The target is a DUF3006 family protein from Adlercreutzia, possibly just one domain of it. The site is mostly helical, mixing hydrophobic and charged side chains, with a loop near the target's N-terminus at one edge.

Target sequence: MVLWGNIHGMDETNIIRDTLLEELERNERSQVIYAREIAVLPRGSVTVRMRAGHPYCYLKFREGDKVITQYVGPEEKVGDELRGNVERRRSLQDVLKRLRREHAFIEKALGRKHEA

Starting binder, 75 residues: QTAKERLLKLLMKDFEEGPRILKRLIKAFKEYGVDNPDAQELVKSLKERSKEHAKVIEEFAEEIKKEEEEKKKKQ

Backbone model:
């Protein structure tokens, strides 16, 4: 159960420790990449509203207790791209969550203290 | 979309490094007799993330290709 922590204090396991450090650095670079892409993707859900007989796309999301509806553009111009980007944001968030879980696991293996 | 292409290039490089690091780790675990549930779980997790990472890369590449085709049609 605590066998994991013994790796960080053993000289004969330098290659294991170096490899875990390399993976930790790779993980951190990946997290930066995914976080940056998430930050530029639209949050919330897509809503279509008819205005004077023409469909327009909006993003709907919560901000505290308020529901915000933000205009994006005409359905025919932005609809498919907007829906794709909202879905991509969700997919990237799932990957980032897994990366963070792995990061914590590797830090424990290296004997680094993690703060909840 | 140069920024998106740069992100894809970084992701592809990172995806190529993953299997190398994993192979090295597995070999070292075997060489030094590290055979515990935590080590086994880490190896499994890294294998699973490689599959998810590949899917994200394919989605990025497809989106970039689609954007390039639309730019050519508008020219």
């Amino acid at each position: 159960m605590v066998l994991w922590g013994n790796i960080h204090g053993m000289d004969e396991t330098n290659i294991i420790r170096d490899t875990l450090l390399e993976e930790l650095e790779r993980n951190e670079r990946s997290q930066v990449i995914y976080a940056r892409e998430i930050a530029v993707l639209p949050r919330g859900s897509v809503t279509v509203r008819m205005r004077a007989g023409h469909p327009y796309c909006y993003l709907k999301f919560r901000e505290g207790d308020k529901v915000i509806t933000q205009y994006v553009g005409p359905e025919e111009k932005v609809g498919d791209e907007l829906r794709g980007n909202v879905e991509r944001r969700r997919s990237l968030q799932d990957v980032l969550k897994r990366l963070r879980r792995e990061h914590a696991f590797i830090e424990k293996a290296l004997g680094r203290k993690h703060e909840a | 979309q140069t920024a998106k292409e740069r992100l894809l290039k970084l992701l592809m490089k990172d995806f190529e490094e993953g299997p190398r690091i994993l192979k090295r780790l597995i070999k070292a675990f075997k060489e030094y007799g590290v055979d515990n549930p935590d080590a086994q779980e880490l190896v499994k997790s890294l294998k699973e993330r490689s599959k998810e990472h590949a899917k994200v890369i394919e989605e990025f590449a497809e989106e970039i290709k689609k954007e390039e085709e639309e730019k050519k049609k508008k020219q």

All structures and binding effects here are model predictions, not experimental findings. Every replacement is made in the binder and compared with the reference, the best design so far, which at first is the starting binder.

Asp38, in the binder's second helix, rests against target Trp4. Does asparagine in place of Asp38 leave predicted affinity intact?

Result: Yes, it is about the same, and the reference stays. Asparagine keeps the Trp4 contact and also meets target Phe105, so the negative charge seems dispensable.

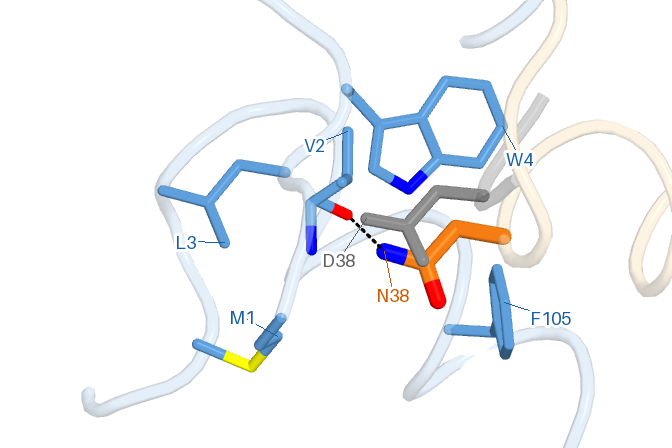
Asparagine in place of Asp38 near target Trp4 and Phe105, with the old side chain gray, the new one orange and target residues blue. Dashes in these pictures mark polar contacts in a single prediction; the text follows the consensus of the predictions, so the two can differ.

Neighbouring Ala39 also lies against target Trp4. With leucine in place of Ala39, would you expect a stronger or weaker binder?

Result: Weaker in the prediction, so it is dropped. Leucine meets target Ala109 instead, and binder Asp38 and Leu42 also lose Trp4. The extra bulk probably disrupts the fit around that ring.

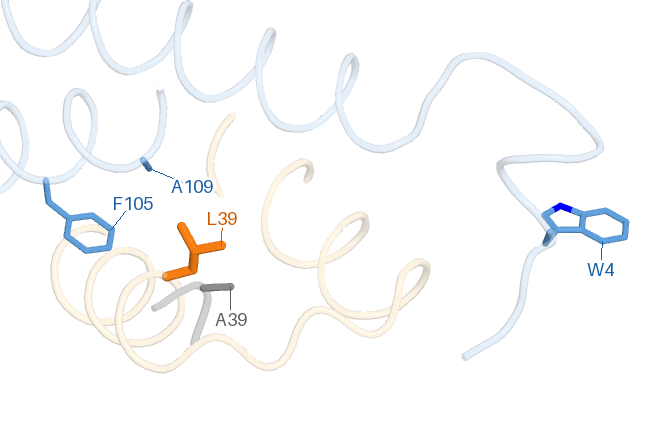
Leucine in place of Ala39, with target Trp4, Phe105 and Ala109.

Ser45 hydrogen-bonds to target Glu102. Assume alanine in place of Ser45. Is binding predicted to drop?

Result: Yes, sharply, and the reference stands. Alanine has no hydroxyl and only grazes Glu102, suggesting that the hydrogen bond matters in this version of the binder.

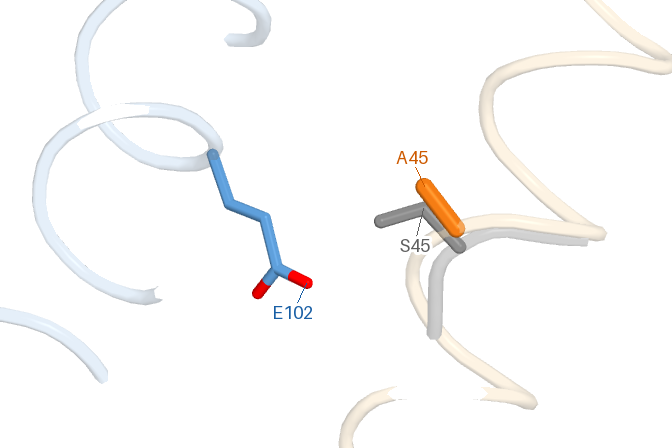
Alanine in place of Ser45, beside target Glu102.

Leu42 contacts target Trp4 and Ile106, while Val56 contacts target Tyr34 and Leu92. Do phenylalanine in place of Leu42 and isoleucine in place of Val56 together favour or disfavour binding?

Result: They strongly favour predicted binding, and this design becomes the reference. Phe42 gives up Trp4 but reaches target Leu20, Glu102 and Phe105 as well as Ile106; Ile56 keeps valine's partners. Fuller hydrophobic packing is a plausible cause, though neither replacement can take the credit alone.

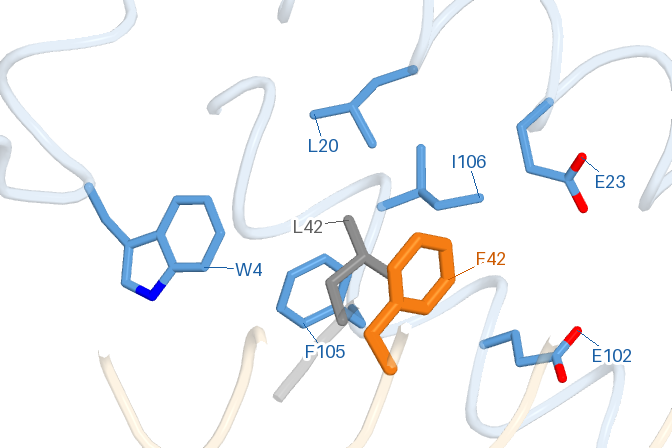
Phenylalanine in place of Leu42, among target Trp4, Leu20, Glu102, Phe105 and Ile106.

Arg24, in the first helix, hydrogen-bonds to target Thr19 and forms a salt bridge with target Glu22. Does lysine in place of Arg24 preserve affinity?

Result: Yes, predicted affinity holds, and the reference keeps arginine. Lysine retains the salt bridge without the hydrogen bond, so a positive charge may be enough here.

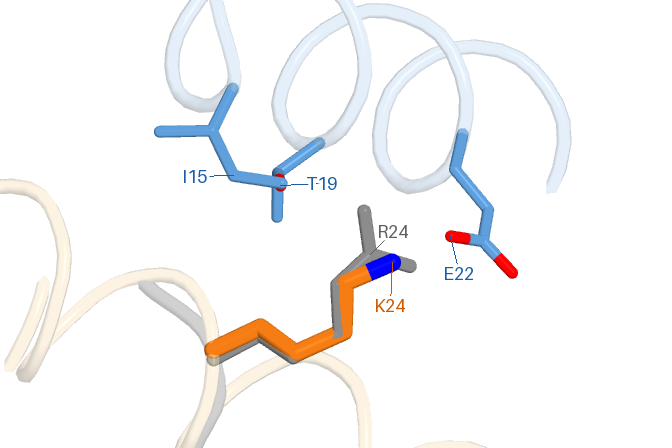
Lysine in place of Arg24, near target Thr19 and Glu22.

Leu11 sits against target Ile33. Would asparagine in place of Leu11 make a stronger or weaker binder?

Result: Weaker, the model says, so leucine stays. Asparagine makes only faint contact with Ile33. A polar amide is probably a poor cover for this hydrophobic surface.

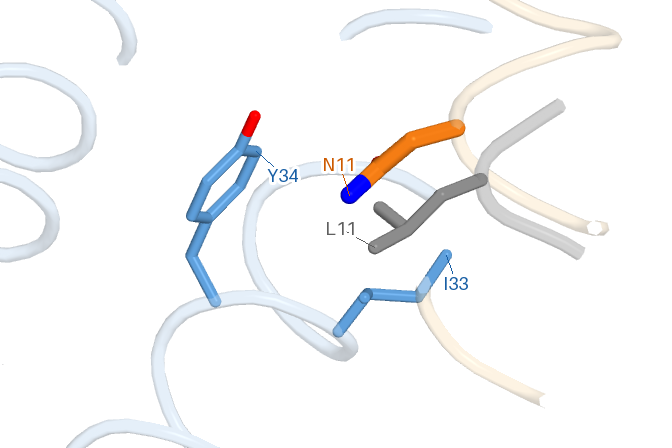
Asparagine in place of Leu11, near target Ile33 and Tyr34.

Phe29 leans on target Ile16. Suppose tryptophan is put in place of Phe29. Is binding predicted to fall?

Result: Yes, by a large margin, and the design is set aside. Tryptophan keeps Ile16 and adds target Trp4, so the contacts do not explain the loss. Its larger ring may fit the space poorly.

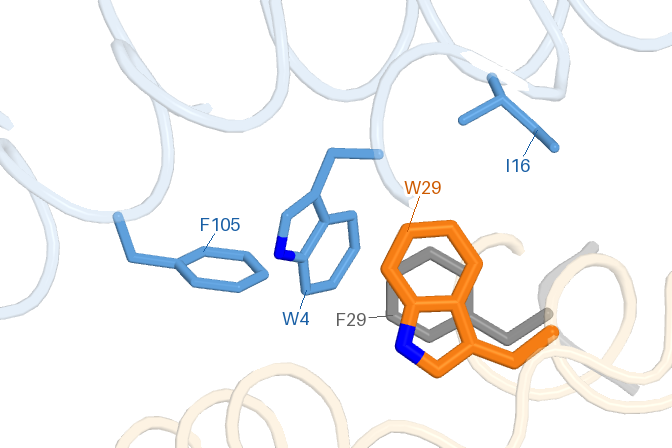
Tryptophan in place of Phe29, with target Trp4, Ile16 and Phe105.

In the reference, Phe29 touches target Ile16 and Ala39 touches target Phe105. Would valine in place of both Phe29 and Ala39 favour or disfavour binding?

Result: The pair strongly disfavours predicted binding and is discarded. The model cannot place this binder reliably, so there are no new contacts to read. Losing the ring, crowding position 39 or valine's modest helix propensity could each contribute.

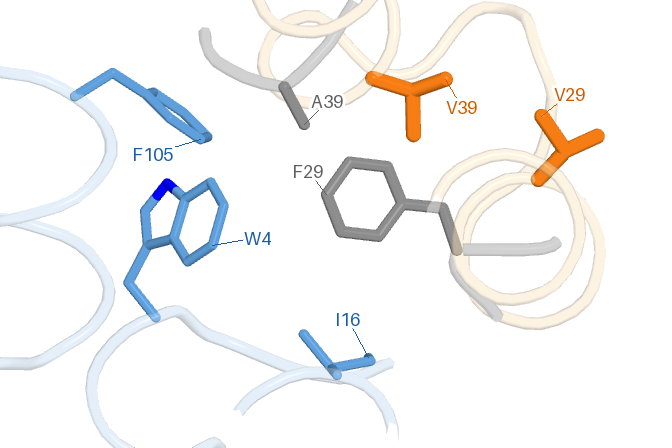
Valines in place of Phe29 and Ala39, overlaid on the reference pose near target Trp4, Ile16 and Phe105.

Asn36, in the loop between the binder's helices, touches target Trp4, and Leu46 brushes target Glu23, Arg26 and Glu102. Do phenylalanine in place of Asn36 and alanine in place of Leu46 leave affinity intact?

Result: Yes, predicted affinity is similar, and neither is kept. Phe36 spreads over target Val2, Leu3, Trp4, Ile7 and Phe105, and Ala46 makes a backbone hydrogen bond to Glu102. Binder Arg20 loses its salt bridge to target Glu22, so gains and losses may cancel.

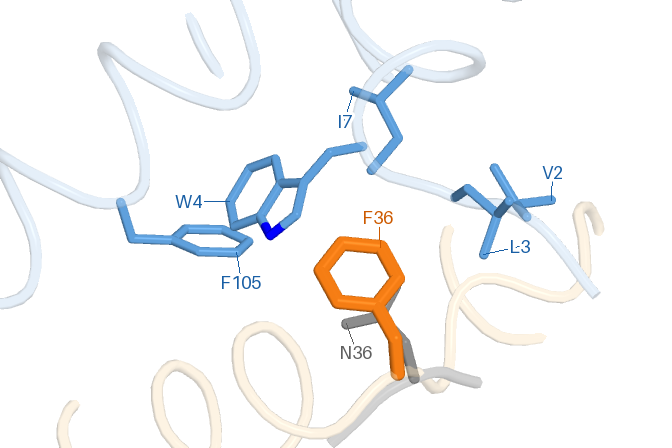
Phenylalanine in place of Asn36, with target Val2, Leu3, Trp4, Ile7 and Phe105.

Phe29 still contacts target Ile16, and Ser45 still bonds to target Glu102. With valine in place of Phe29 and alanine in place of Ser45, would you call the binder stronger or weaker?

Result: Much weaker in the prediction, with no dependable bound arrangement, so the reference stands. Both designs containing Val29 fare badly, which casts suspicion on it, but each carries another replacement.

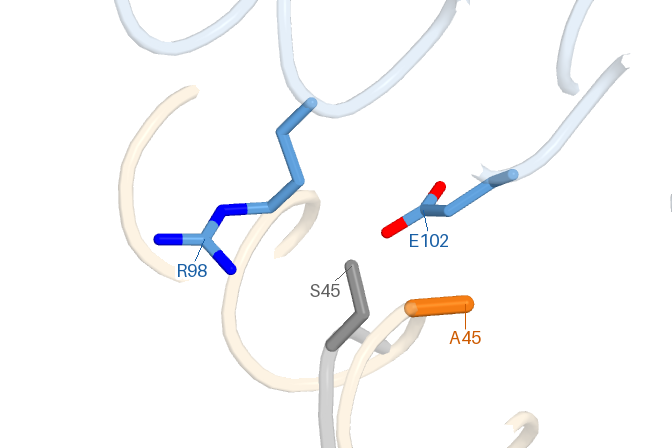
Alanine in place of Ser45, overlaid on the reference pose beside target Arg98 and Glu102.

Now assume tyrosine in place of Phe29, the neighbour of target Ile16. Is binding predicted to drop?

Result: No, it stays level, and the reference keeps phenylalanine. Tyrosine holds the Ile16 contact. Taken with tryptophan and valine, this suggests that a single six-membered ring suits the space.

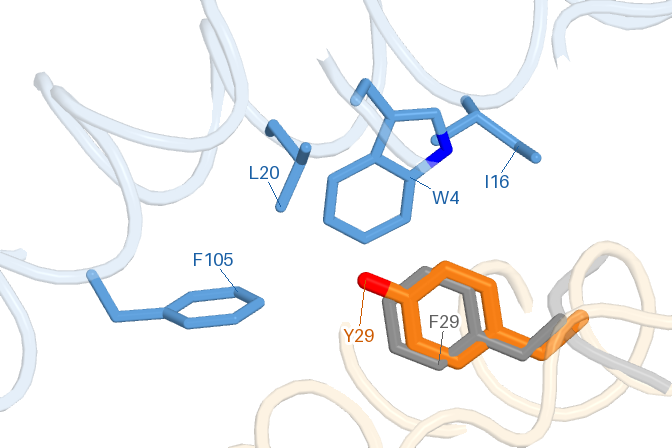
Tyrosine in place of Phe29, among target Trp4, Ile16, Leu20 and Phe105.

Leu7, early in the first helix, only skims target Glu37. Does phenylalanine in place of Leu7 favour or disfavour binding?

Result: It favours predicted binding, and this design is the new reference. The ring settles against target Ile33, Tyr34, Glu37 and Leu92, probably filling a largely hydrophobic space that leucine left open.

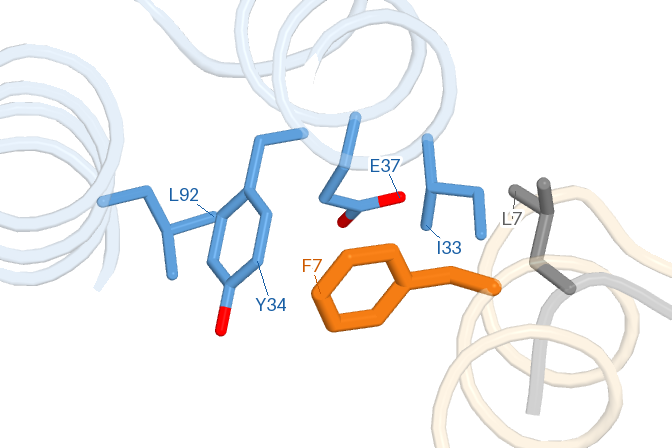
Phenylalanine in place of Leu7, with target Ile33, Tyr34, Glu37 and Leu92.

Asp14 has a salt bridge and a backbone hydrogen bond to target Arg26, plus a hydrogen bond to target Ser30. Ser45 now bonds to target Arg98 and Glu102. Do threonine in place of Asp14 and alanine in place of Ser45 preserve affinity?

Result: Yes, predicted affinity is about level, and neither is adopted. Thr14 loses the salt bridge but keeps the hydrogen bonds and touches target Arg29; Ala45 rests on Glu102 without bonding. Ala45 was costly earlier, so either threonine compensates or the intervening replacements make the hydroxyl less important.

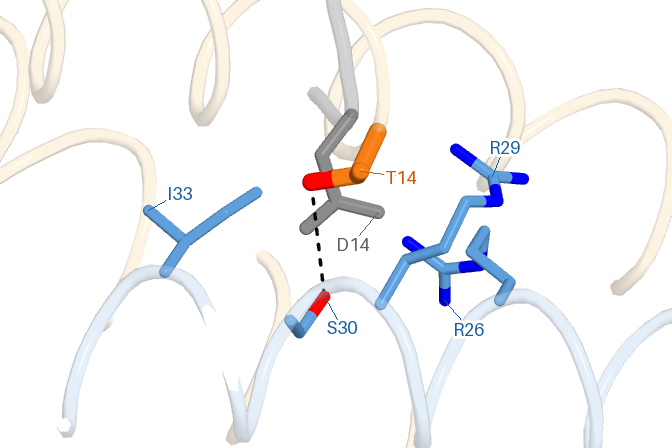
Threonine in place of Asp14, near target Arg26, Arg29 and Ser30.

Glu31 has no lasting contact with the target. Would lysine in place of Glu31 give a stronger or weaker binder?

Result: Neither; predicted binding is comparable, and the reference stays. Lysine also remains clear of the target, which probably explains why reversing the charge matters so little.

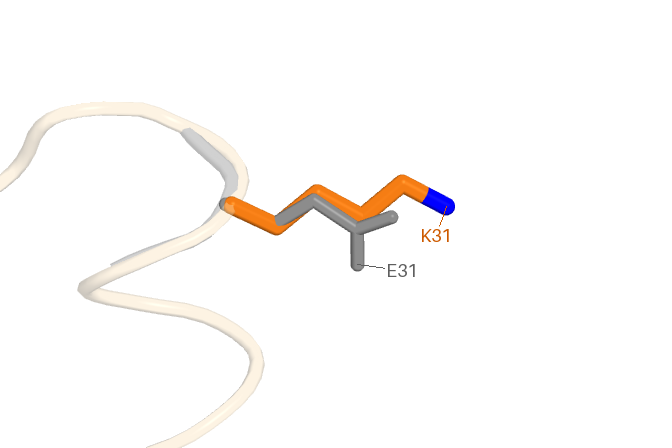
Lysine in place of Glu31, with no target residue close enough to draw.

Leu10 lies against target Ile33. Assume histidine in place of Leu10. Is binding predicted to weaken?

Result: No, it stays level, and leucine is retained. Histidine maintains the Ile33 contact, so this position appears to accept a more polar side chain that can still reach it.

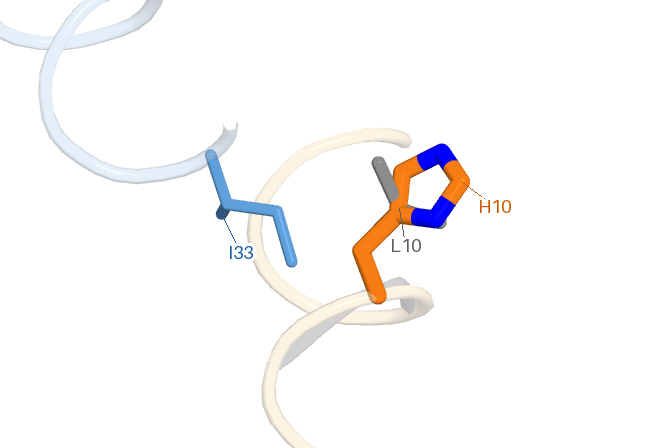
Histidine in place of Leu10, beside target Ile33.

His53, in the second helix, touches and hydrogen-bonds to target Tyr34. Does glutamate in place of His53 favour or disfavour binding?

Result: It favours predicted binding and is carried into the reference. Glutamate keeps the hydrogen bond, and its carboxylate may be a better acceptor for the tyrosine hydroxyl. Binder Asp14 also shifts its salt bridge from target Arg26 to Arg29, so the cause may not be purely local.

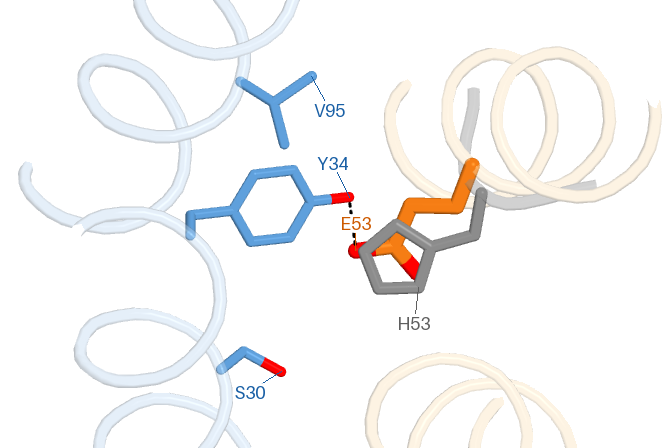
Glutamate in place of His53, with target Ser30, Tyr34 and Val95.

Ala3 lightly brushes target Glu37 and Val40. Does lysine in place of Ala3 leave affinity intact?

Result: Yes, predicted affinity is much the same, and the reference is unchanged. Lysine only grazes Glu37 and forms no salt bridge, so a nearby opposite charge seems insufficient to help.

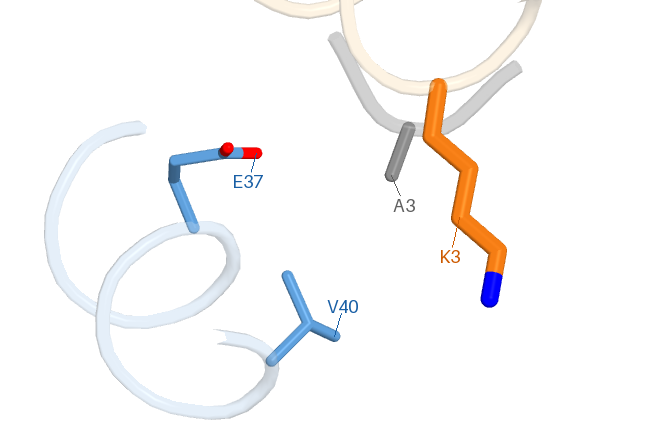
Lysine in place of Ala3, near target Glu37 and Val40.

Ala28 contacts target Ile16. With arginine in place of Ala28, would you expect a stronger or weaker binder?

Result: Neither; the prediction is comparable, and alanine stays. Arginine touches target Ile15 as well as Ile16, but binder Phe29 loses Ile16, perhaps offsetting the gain.

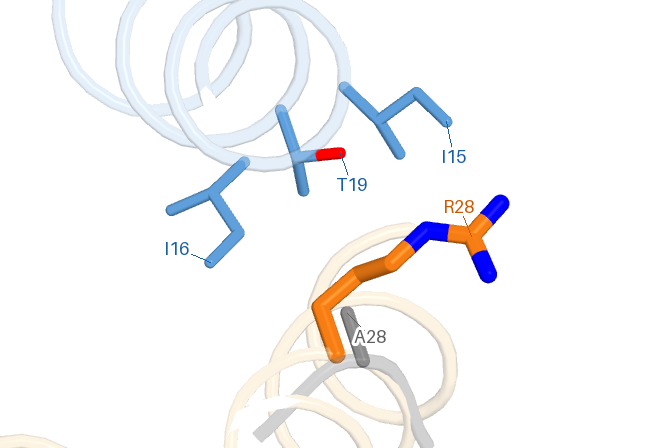
Arginine in place of Ala28, with target Ile15, Ile16 and Thr19.

The best design overall carries Phe7, Phe42, Glu53 and Ile56. It is predicted to bind far better than the starting binder, with a confidently modelled interface.

Final binder: QTAKERFLKLLMKDFEEGPRILKRLIKAFKEYGVDNPDAQEFVKSLKERSKEEAKIIEEFAEEIKKEEEEKKKKQ

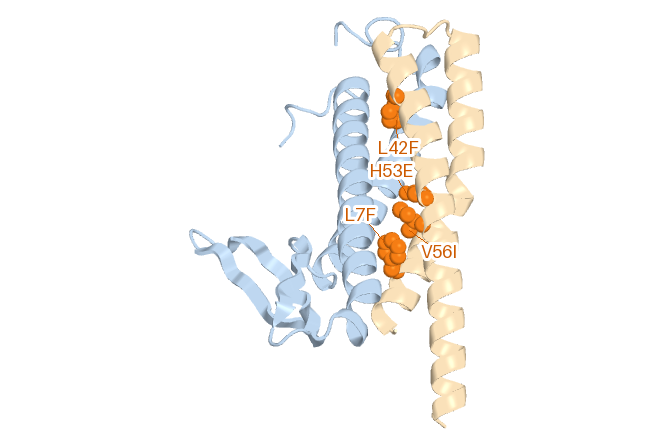
The final complex, with the target pale blue, the binder pale orange and side chains that differ from the start as orange spheres.

The predictions favour well-fitted hydrophobic side chains across this site. Binder Phe7 covers target Ile33, Tyr34 and Leu92, with leucine preferred to asparagine at nearby position 11. Binder Phe42, against target Phe105 and Ile106, and Ile56, against target Leu92, are supported as a pair. Binder position 29, beside target Ile16, suits phenylalanine or tyrosine, and position 39, near target Trp4, does best kept small.

Among polar contacts, the predictions favour glutamate at binder position 53 for target Tyr34. Serine is the safer choice at 45, facing target Glu102, although its value depends on context. Either arginine or lysine at 24 can pair with target Glu22, and positions 3, 10, 28, 31 and 38 tolerate the replacements tried. The choices to avoid are tryptophan and probably valine at 29, leucine at 39 and asparagine at 11. Extra contacts alone do not ensure better predicted binding; the side chain has to suit the space.